Q: What chemical problem does this site pose for a binder?

A: The target, a DUF1569 domain-containing protein from Bacteroidota, mixes greasy and charged side chains across helices and loops. Our binder, a nanobody, has to cover the greasy ones without leaving polar groups stranded. All structures and outcomes here are computed, and none has been measured.

Q: The target sequence is MPTIFDKKVKEAIIARIRSLNPNSQPLWGKMTVAQMARHCALCEAYYQGKFDLKRSILGRVIGKLALKGLLKDEQPGLRKNSPTPAAFLVDGNVGSLEEEKEKWIALIMQYDNLPVDHFVHWFFGKMTREEIGQFVYRHTDHHLRQFSA

The starting nanobody, numbered sequentially along its chain, is QVQLQESGGGLEQAGDSLRLSCAASGLTSSIYLDGWFRQAPGKEREFVAYISSSGSYTYYTNSVKGRFTISRDNAKNTVYLQMNSLKPEDTAVYYCARADYFSIIGRPSSYDYWGQGTQVTVSS

A model of the two together, with the target as the first chain:
């Protein structure tokens, strides 16, 4: 499983982000490409400890098993149109695609100097550094594939 | 729209303690980050400490680790910096700052809102 903490993986992800253009169309879902870039940047900030969310009751019961199953699955991407907490929903005004890509790339680069030494996901619960790195890759890869990148 | 006001600065002796406060007004329910920066005469503004919006995550520059503690009281919309074991090198104008979640924690240009600053002077 690739991880965002691997330098080559990170560089490839950044190159894929840079390949997005304003005409990129989603293969599924309703986000514009700029909205997807903003959504992903929000998720990067979350995994880096910029904010936290209230734990899901369902996540307390099945979260660790769900994470284990997801990271064991070698199929690309995530489930399409999965439920998203309100903090990650992007509706209304976003910046230009280039502004959103710059924010996203800057946060991807910050994984080199991650400010937190632990993380508790709202659904999955406590995640190891390796689990964070693998899930961030899967989430980022999922949305890049959503836009044929 | 967000206004930040520092208080609590003053003149202290080396080894003393001081608590700074940063009162925020104009807040909405948006996700945000808070930090403390300082600027000594003739130097660039430097990062001191960071706290996440819930208070669950904190980060400190190396020179203050173990001596300074950042905290927040969200009911009062206030961020604190407890400064213990003060050194003459801690002499600076201290600024609180707030940014959205896209900020780079230690980079001043990433922060959108700044207080006016409060002077802390530590004599040897």
């Amino acid at each position: 499983m690739p991880t965002i903490f691997d330098k080559k993986v990170k560089e490839a992800i950044i190159a894929r982000i840079r390949s997005l253009n304003p005409n990129s169309q989603p293969l599924w879902g309703k986000m514009t490409v700029a909205q997807m870039a903003r959504h992903c940047a929000l998720c990067e900030a979350y995994y880096q400890g910029k904010f936290d969310l209230k734990r899901s009751i369902l996540g307390r019961v099945i979260g660790k098993l769900a994470l284990k199953g997801l990271l064991k699955d070698e199929q690309p991407g995530l489930r399409k149109n999965s439920p998203t907490p309100a903090a990650f929903l992007v509706d209304g005004n976003v910046g230009s695609l280039e502004e959103e890509k710059e924010k996203w790339i800057a946060l991807i680069m910050q994984y080199d100097n991650l400010p937190v030494d632990h993380f508790v996901h709202w659904f999955f619960g406590k995640m190891t550094r390796e689990e964070i790195g693998q899930f961030v890759y899967r989430h980022t890869d999922h949305h890049l594939r959503q836009f044929s990148a | 729209q967000v206004q930040l006001q520092e208080s609590g600065g003053g003149l202290e002796q080396a080894g003393d303690s001081l608590r700074l406060s940063c009162a925020a007004s104009g807040l909405t329910s948006s996700i945000y980050l808070d930090g403390w920066f300082r600027q000594a005469p003739g130097k660039e503004r430097e990062f001191v400490a960071y706290i996440s919006s819930s208070g669950s995550y904190t980060y400190y520059t190396n020179s203050v680790k173990g001596r300074f503690t950042i905290s927040r009281d969200n009911a009062k919309n206030t961020v604190y910096l407890q400064m213990n074991s003060l050194k003459p090198e801690d002499t600076a104008v201290y600024y609180c700052a707030r940014a959205d979640y896209f900020s780079i924690i230690g980079r001043p240009s990433s922060y959108d809102y700044w207080g006016q600053g409060t002077q802390v002077t530590v004599s040897s």

True or false: Tyr50Asn, in CDR2, makes it a weaker binder.

A: True, predicted binding weakens. Neither the start nor this variant settles into a reliable position on the target, so no contact explains the difference.

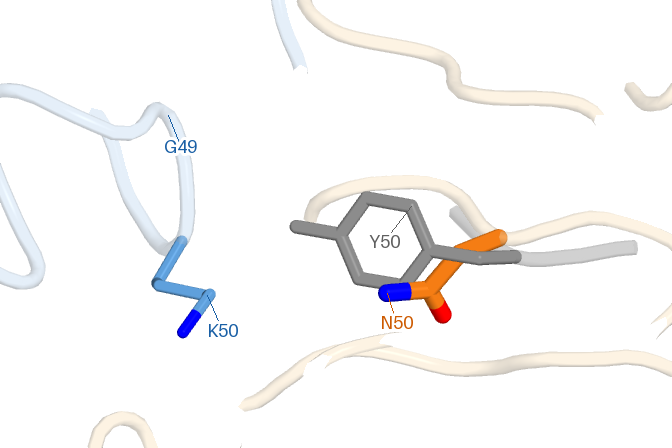
Tyr50Asn near target Gly49 and Lys50, with the old side chain gray, the new one orange and target residues blue. These views use one predicted model apiece and draw its polar contacts as dashes; the text goes by what most predictions agree on, which may be fewer bonds.

Q: How does binding shift, if at all, with Tyr57Arg in CDR2 plus Ile105Thr in CDR3?

A: The prediction shifts downward from the start. Both mutations make a side chain more polar, but without a trustworthy pose neither can be singled out.

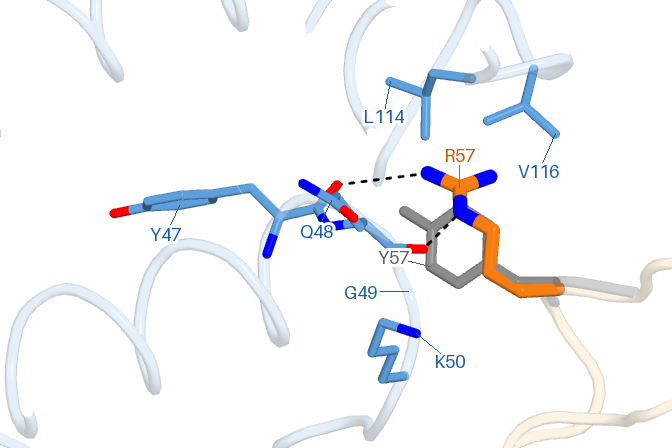
Tyr57Arg near target Gln48, Gly49 and Val116, with the old binder overlaid on the new pose.

Q: Before I order Ser52Arg, in CDR2, does it hurt binding?

A: Yes, modelled binding suffers. A small hydroxyl gives way to a long cation, but the placement remains too uncertain to say why that matters. We keep the start.

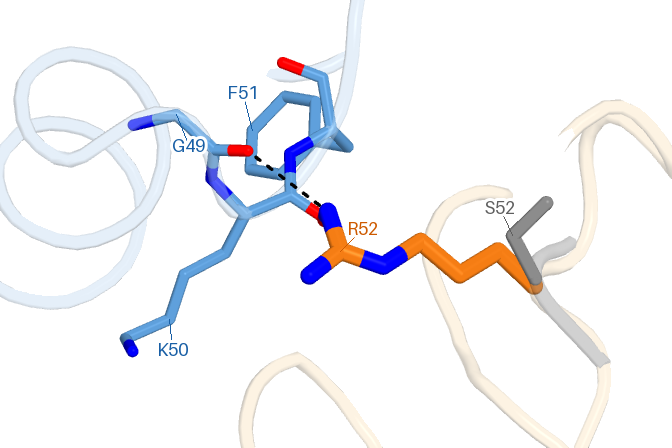
Ser52Arg near target Gly49, Lys50 and Phe51, with the old binder overlaid on the new pose.

Q: True or false: Tyr59Lys, in CDR2, weakens binding.

A: False, predicted binding becomes far stronger. A well-defined complex appears, with the binder's Lys59 against target Pro115. A flexible chain may fit there more easily than a ring, though that contact hardly explains so large a gain. This is the best design so far.

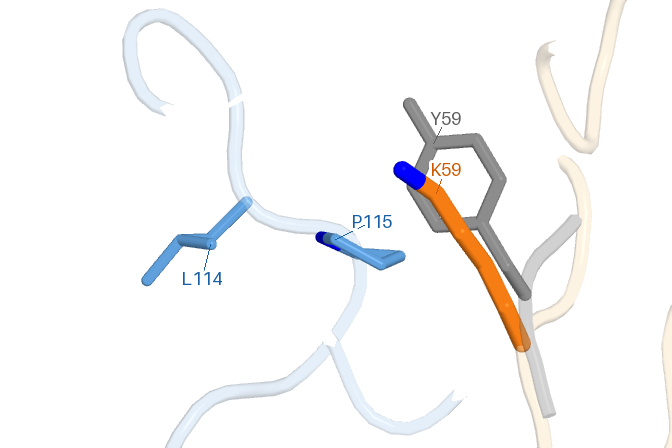
Tyr59Lys beside target Leu114 and Pro115.

Q: What happens to binding if we add Ile31Gly in CDR1, Ser54Glu in CDR2 and Ile105Gly?

A: The prediction falls sharply, and the pose is lost. Ile31 rests on target Phe51, Ile105 on target Lys50 and Pro115, and Ser54 hydrogen-bonds to target Asp52. The glycines remove greasy surface and glutamate may repel the aspartate, but these effects cannot be separated.

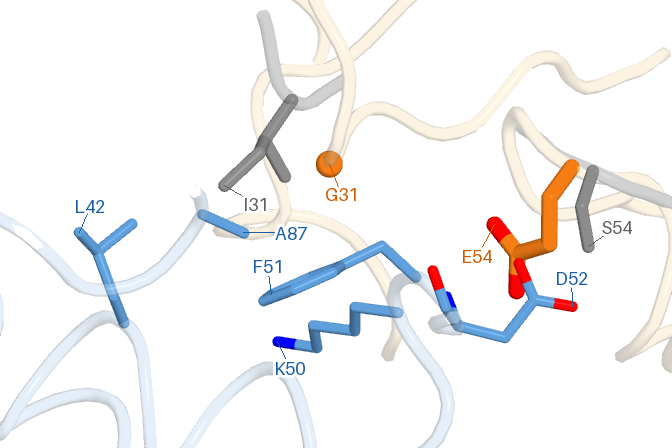
Ser54Glu and Ile31Gly overlaid on the earlier pose, near target Leu42, Phe51 and Asp52.

Q: Would ordering Tyr50Gln cost us binding?

A: Yes, a great deal, by prediction. The binder's Tyr50 hydrogen-bonds to the backbone of target Gly49, and with glutamine no dependable pose remains. An amide can also hydrogen-bond, so tyrosine's reach and rigidity probably matter.

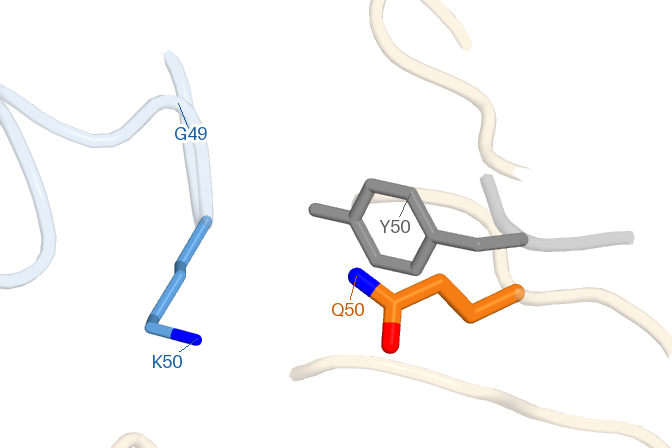
Tyr50Gln beside target Gly49 and Lys50.

Q: True or false: Ser53Ile and Lys59Arg in CDR2, with Tyr101Arg in CDR3, weaken binding.

A: True, it is predicted to weaken. Ser53 grazes target Lys50 and Phe51, whereas isoleucine finds no lasting partner. Arg59 keeps target Pro115 and adds hydrogen bonds to Asn113 and the Leu114 backbone.

Tyr101 covers target Ala41, Leu42, Ala45 and Leu107, but arginine reaches only Leu42 and Phe51. The binder's Phe102 moves toward target Arg38, Ala41 and Leu42, leaving Leu107 and Gln110. Losing a ring from this greasy patch may outweigh the new bonds, though no mutation is isolated.

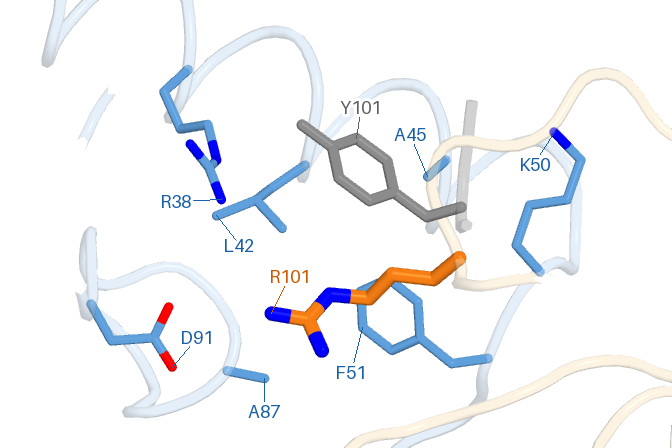
Tyr101Arg among target Arg38, Leu42, Ala45 and Phe51.

Q: Which way does binding move with Tyr50Leu plus Lys59His?

A: Far downward in the prediction, with no settled pose. Leucine cannot make tyrosine's hydrogen bond to target Gly49, and histidine puts a ring back where lysine meets target Pro115. Either could contribute.

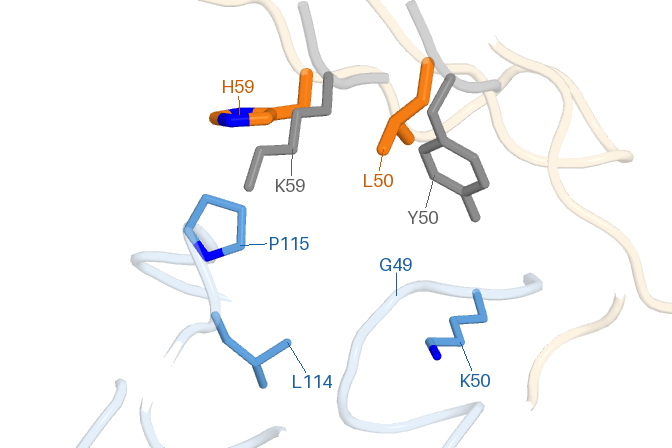
Lys59His and Tyr50Leu near target Gly49, Lys50 and Pro115.

Q: Before Ile31Tyr goes on the order sheet, does it hurt?

A: Yes, modelled binding suffers badly. The binder's Ile31 lies against target Phe51, and with tyrosine the complex is no longer well defined. The longer, hydroxyl-tipped ring may not fit that space.

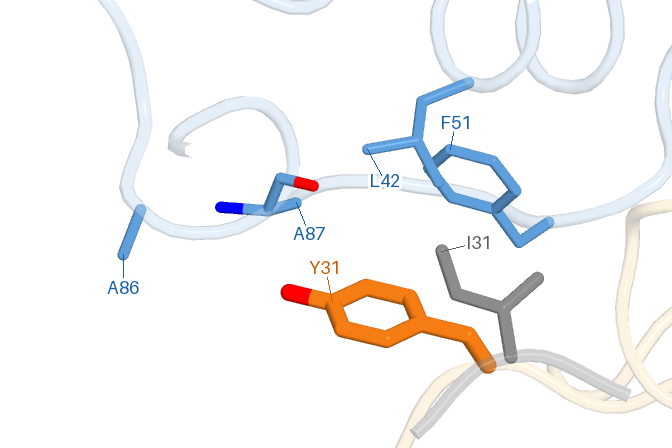
Ile31Tyr near target Leu42, Phe51 and Ala87.

Q: True or false: Phe102Leu, in CDR3, makes a weaker binder.

A: True, as predicted. Leucine still touches target Lys103 and Leu107, but this position's backbone hydrogen bond to target Gln110 disappears. The binder's Tyr101 also leaves target Ala41, while its Tyr57 gains target Phe119. The smaller side chain may let CDR3 sit less snugly.

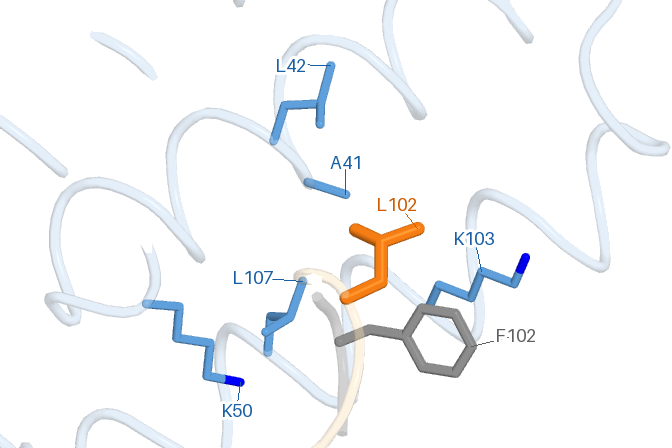
Phe102Leu near target Leu42, Lys103 and Leu107.

Q: Does binding shift with Ser54Arg?

A: It shifts upward in the prediction. Serine hydrogen-bonds to target Asp52, while arginine bonds to it through the backbone and lies along target Asp52, Leu53 and Lys54. The binder's Ser52 and Ser53 gain hydrogen bonds to Asp52 too. No salt bridge appears, so the benefit probably comes from packing and a better-seated loop. This becomes the best design so far.

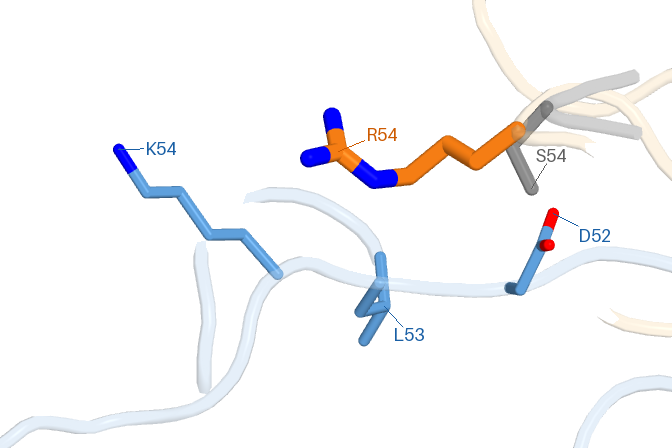
Ser54Arg beside target Asp52, Leu53 and Lys54.

Q: If I order Ser56Arg in CDR2 together with Phe102Leu and Ile105Val, does binding suffer?

A: No, the set is predicted to help, and it is carried forward. Arg56 gives up serine's side-chain hydrogen bond to target Asp52, keeps the backbone one and reaches target Val120. Leu102 and Val105 keep their predecessors' partners.

The binder's Ile31 also gains target Ala87, its Ser52 gains target Phe51, and its Tyr101 hydrogen-bonds to target Arg38. Since Phe102Leu alone was unfavorable earlier, it may be a passenger, but the credit belongs to the set.

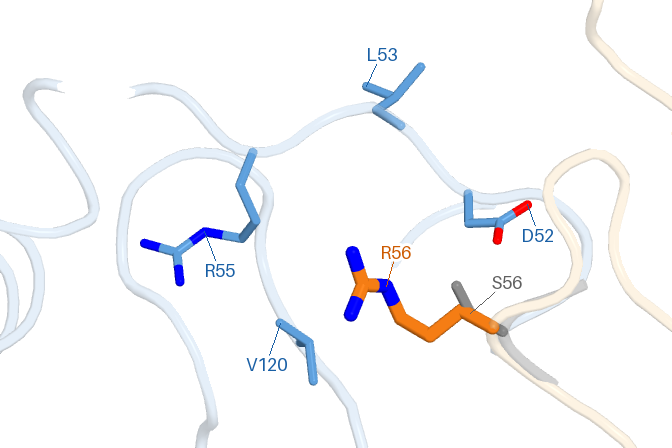
Ser56Arg near target Asp52, Arg55 and Val120.

Q: True or false: Ser52Tyr with Gly55Asn, both in CDR2, weakens binding.

A: True, predicted binding becomes much weaker and the pose uncertain. The binder's Ser52 touches target Phe51 and hydrogen-bonds to target Asp52, as does the backbone of its Gly55. Extra bulk at either position could disrupt that close fit.

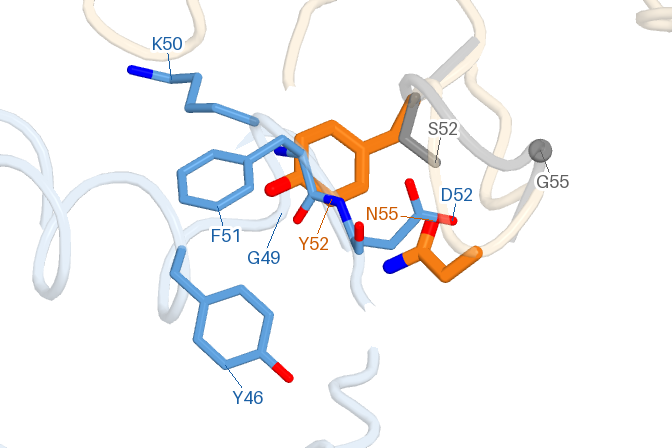
Ser52Tyr and Gly55Asn overlaid on the earlier pose, near target Phe51 and Asp52.

Q: How does binding respond to Gly55Tyr alone?

A: The prediction drops steeply, leaving no reliable pose. Glycine's only contact is its backbone hydrogen bond to target Asp52. The turn may need a backbone shape that glycine adopts easily, or may lack room for a side chain.

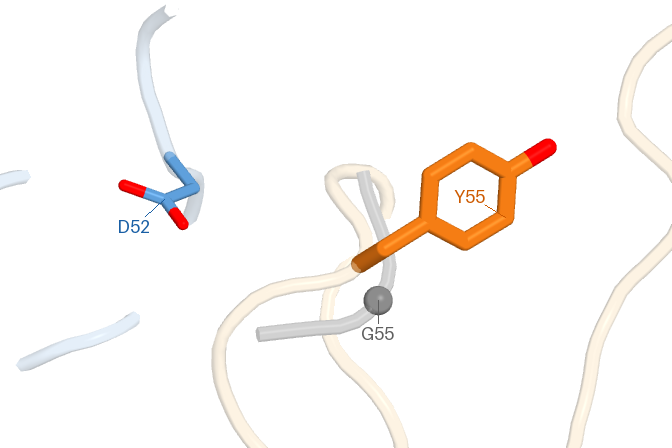
Gly55Tyr beside target Asp52.

Q: Before I order Ser53Ala, Arg54Ser and Gly55Asp together, do they hurt?

A: Yes, severely in the prediction, and the binder loses its defined position. All these residues hydrogen-bond to target Asp52. Alanine removes a bonding hydroxyl, serine gives back arginine's packing, and aspartate brings like charges together. Any of these could be responsible.

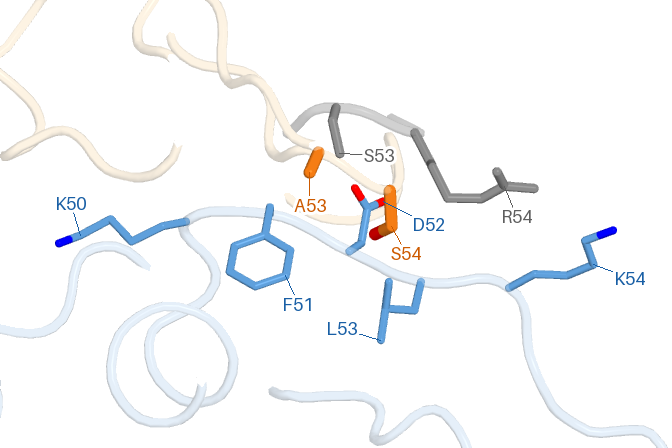
Arg54Ser and Ser53Ala overlaid on the earlier pose, near target Asp52, Leu53 and Lys54.

Q: True or false: Ala99Gly with Gly106Asp, both in CDR3, weakens binding.

A: False, predicted binding strengthens, making this the best design so far. Neither position touches the target consistently, before or after. The binder's Ser53 gains a hydrogen bond to the target's Asp52 backbone and Tyr101 settles against target Arg38, while Leu102 leaves target Leu107 and Val105 leaves target Lys50. A change in loop shape is plausible, but the contacts give no clear explanation.

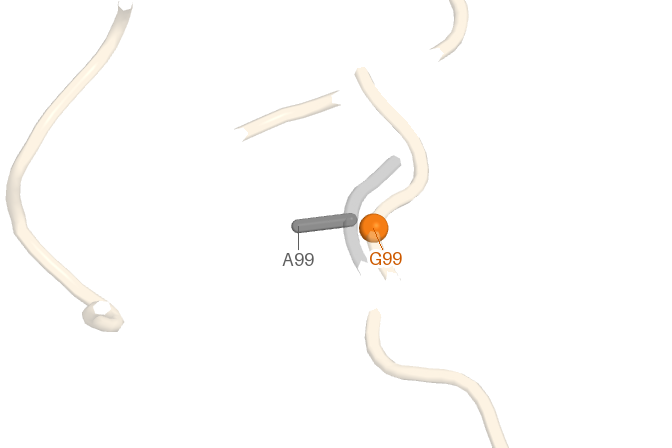
Ala99Gly, with no target residue close enough to draw.

Q: Where does binding go with Tyr50Val, Ser53Leu and Arg56Lys?

A: Sharply down in the prediction, with no convincing pose. Valine cannot reproduce Tyr50's hydrogen bond to target Gly49, and leucine lacks the hydroxyl that Ser53 offers target Asp52. Lysine keeps arginine's charge but may pack differently against target Val120. Their shares are unknown.

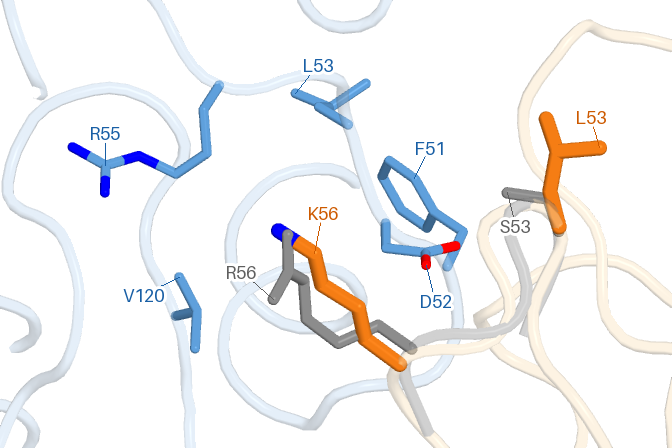
Arg56Lys and Ser53Leu overlaid on the earlier pose, near target Phe51, Asp52 and Val120.

Q: Would putting Tyr57Trp on the order sheet hurt binding?

A: Yes, predicted binding suffers. Both rings touch target Gly49, Val116, His118 and Phe119. Tryptophan, however, loses contact with target Asp52 and merely leans on target Val120, whose backbone tyrosine hydrogen-bonds. That bond seems worth more than a larger ring.

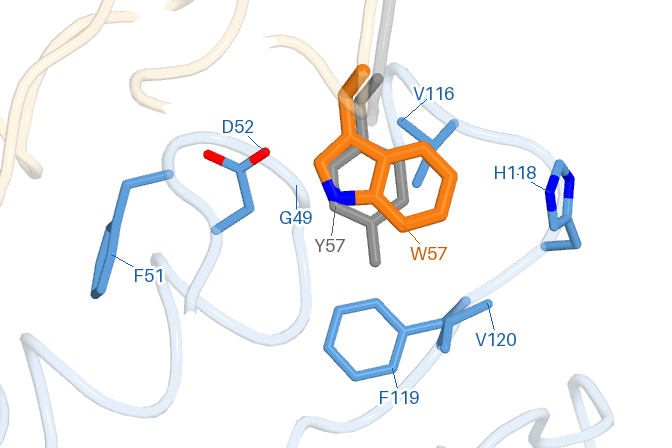
Tyr57Trp among target Asp52, Val116, His118, Phe119 and Val120.

Q: Which design comes out best overall?

A: The one carrying Ser54Arg, Ser56Arg, Tyr59Lys, Ala99Gly, Phe102Leu, Ile105Val and Gly106Asp. It has a well-defined modelled interface and is predicted to bind far better than the start.

Its sequence is QVQLQESGGGLEQAGDSLRLSCAASGLTSSIYLDGWFRQAPGKEREFVAYISSRGRYTKYTNSVKGRFTISRDNAKNTVYLQMNSLKPEDTAVYYCARGDYLSIVDRPSSYDYWGQGTQVTVSS

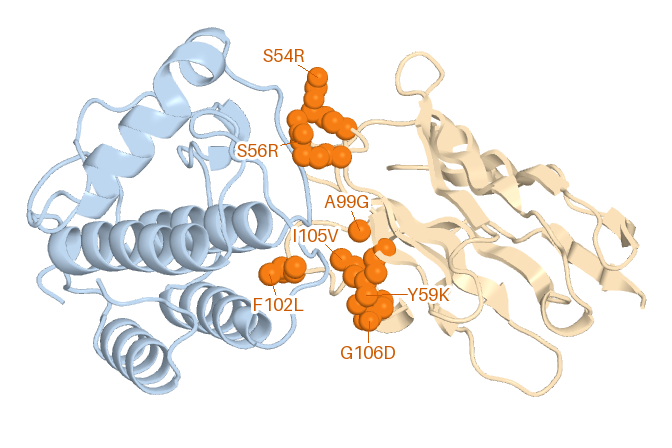
The final complex, with the target pale blue, the binder pale orange and side chains that differ from the start as orange spheres.

Q: So what does this target want from a binder?

A: The predictions favor a CDR2 turn that surrounds target Asp52 with hydrogen bonds, many from the backbone. That means small serines at binder positions 52 and 53, glycine at 55, and arginine at 54 and 56 for reach, though Arg56 is supported only as part of a set. On either side, Tyr50 and Tyr57 bond to the target's backbone at Gly49 and Val120, and Lys59 rests on target Pro115.

They also favor nonpolar cover, with binder Ile31 on target Leu42, Phe51 and Ala87, and binder Tyr101 across target Arg38, Ala41, Leu42, Ala45 and Leu107.

Judging by single mutations, avoid replacing Tyr50, putting a bulky ring at 31 or 55, or trading Tyr57's hydroxyl for size. More tentatively, since these come only from combinations, keep acidic side chains away from target Asp52 and keep the ring at binder position 101.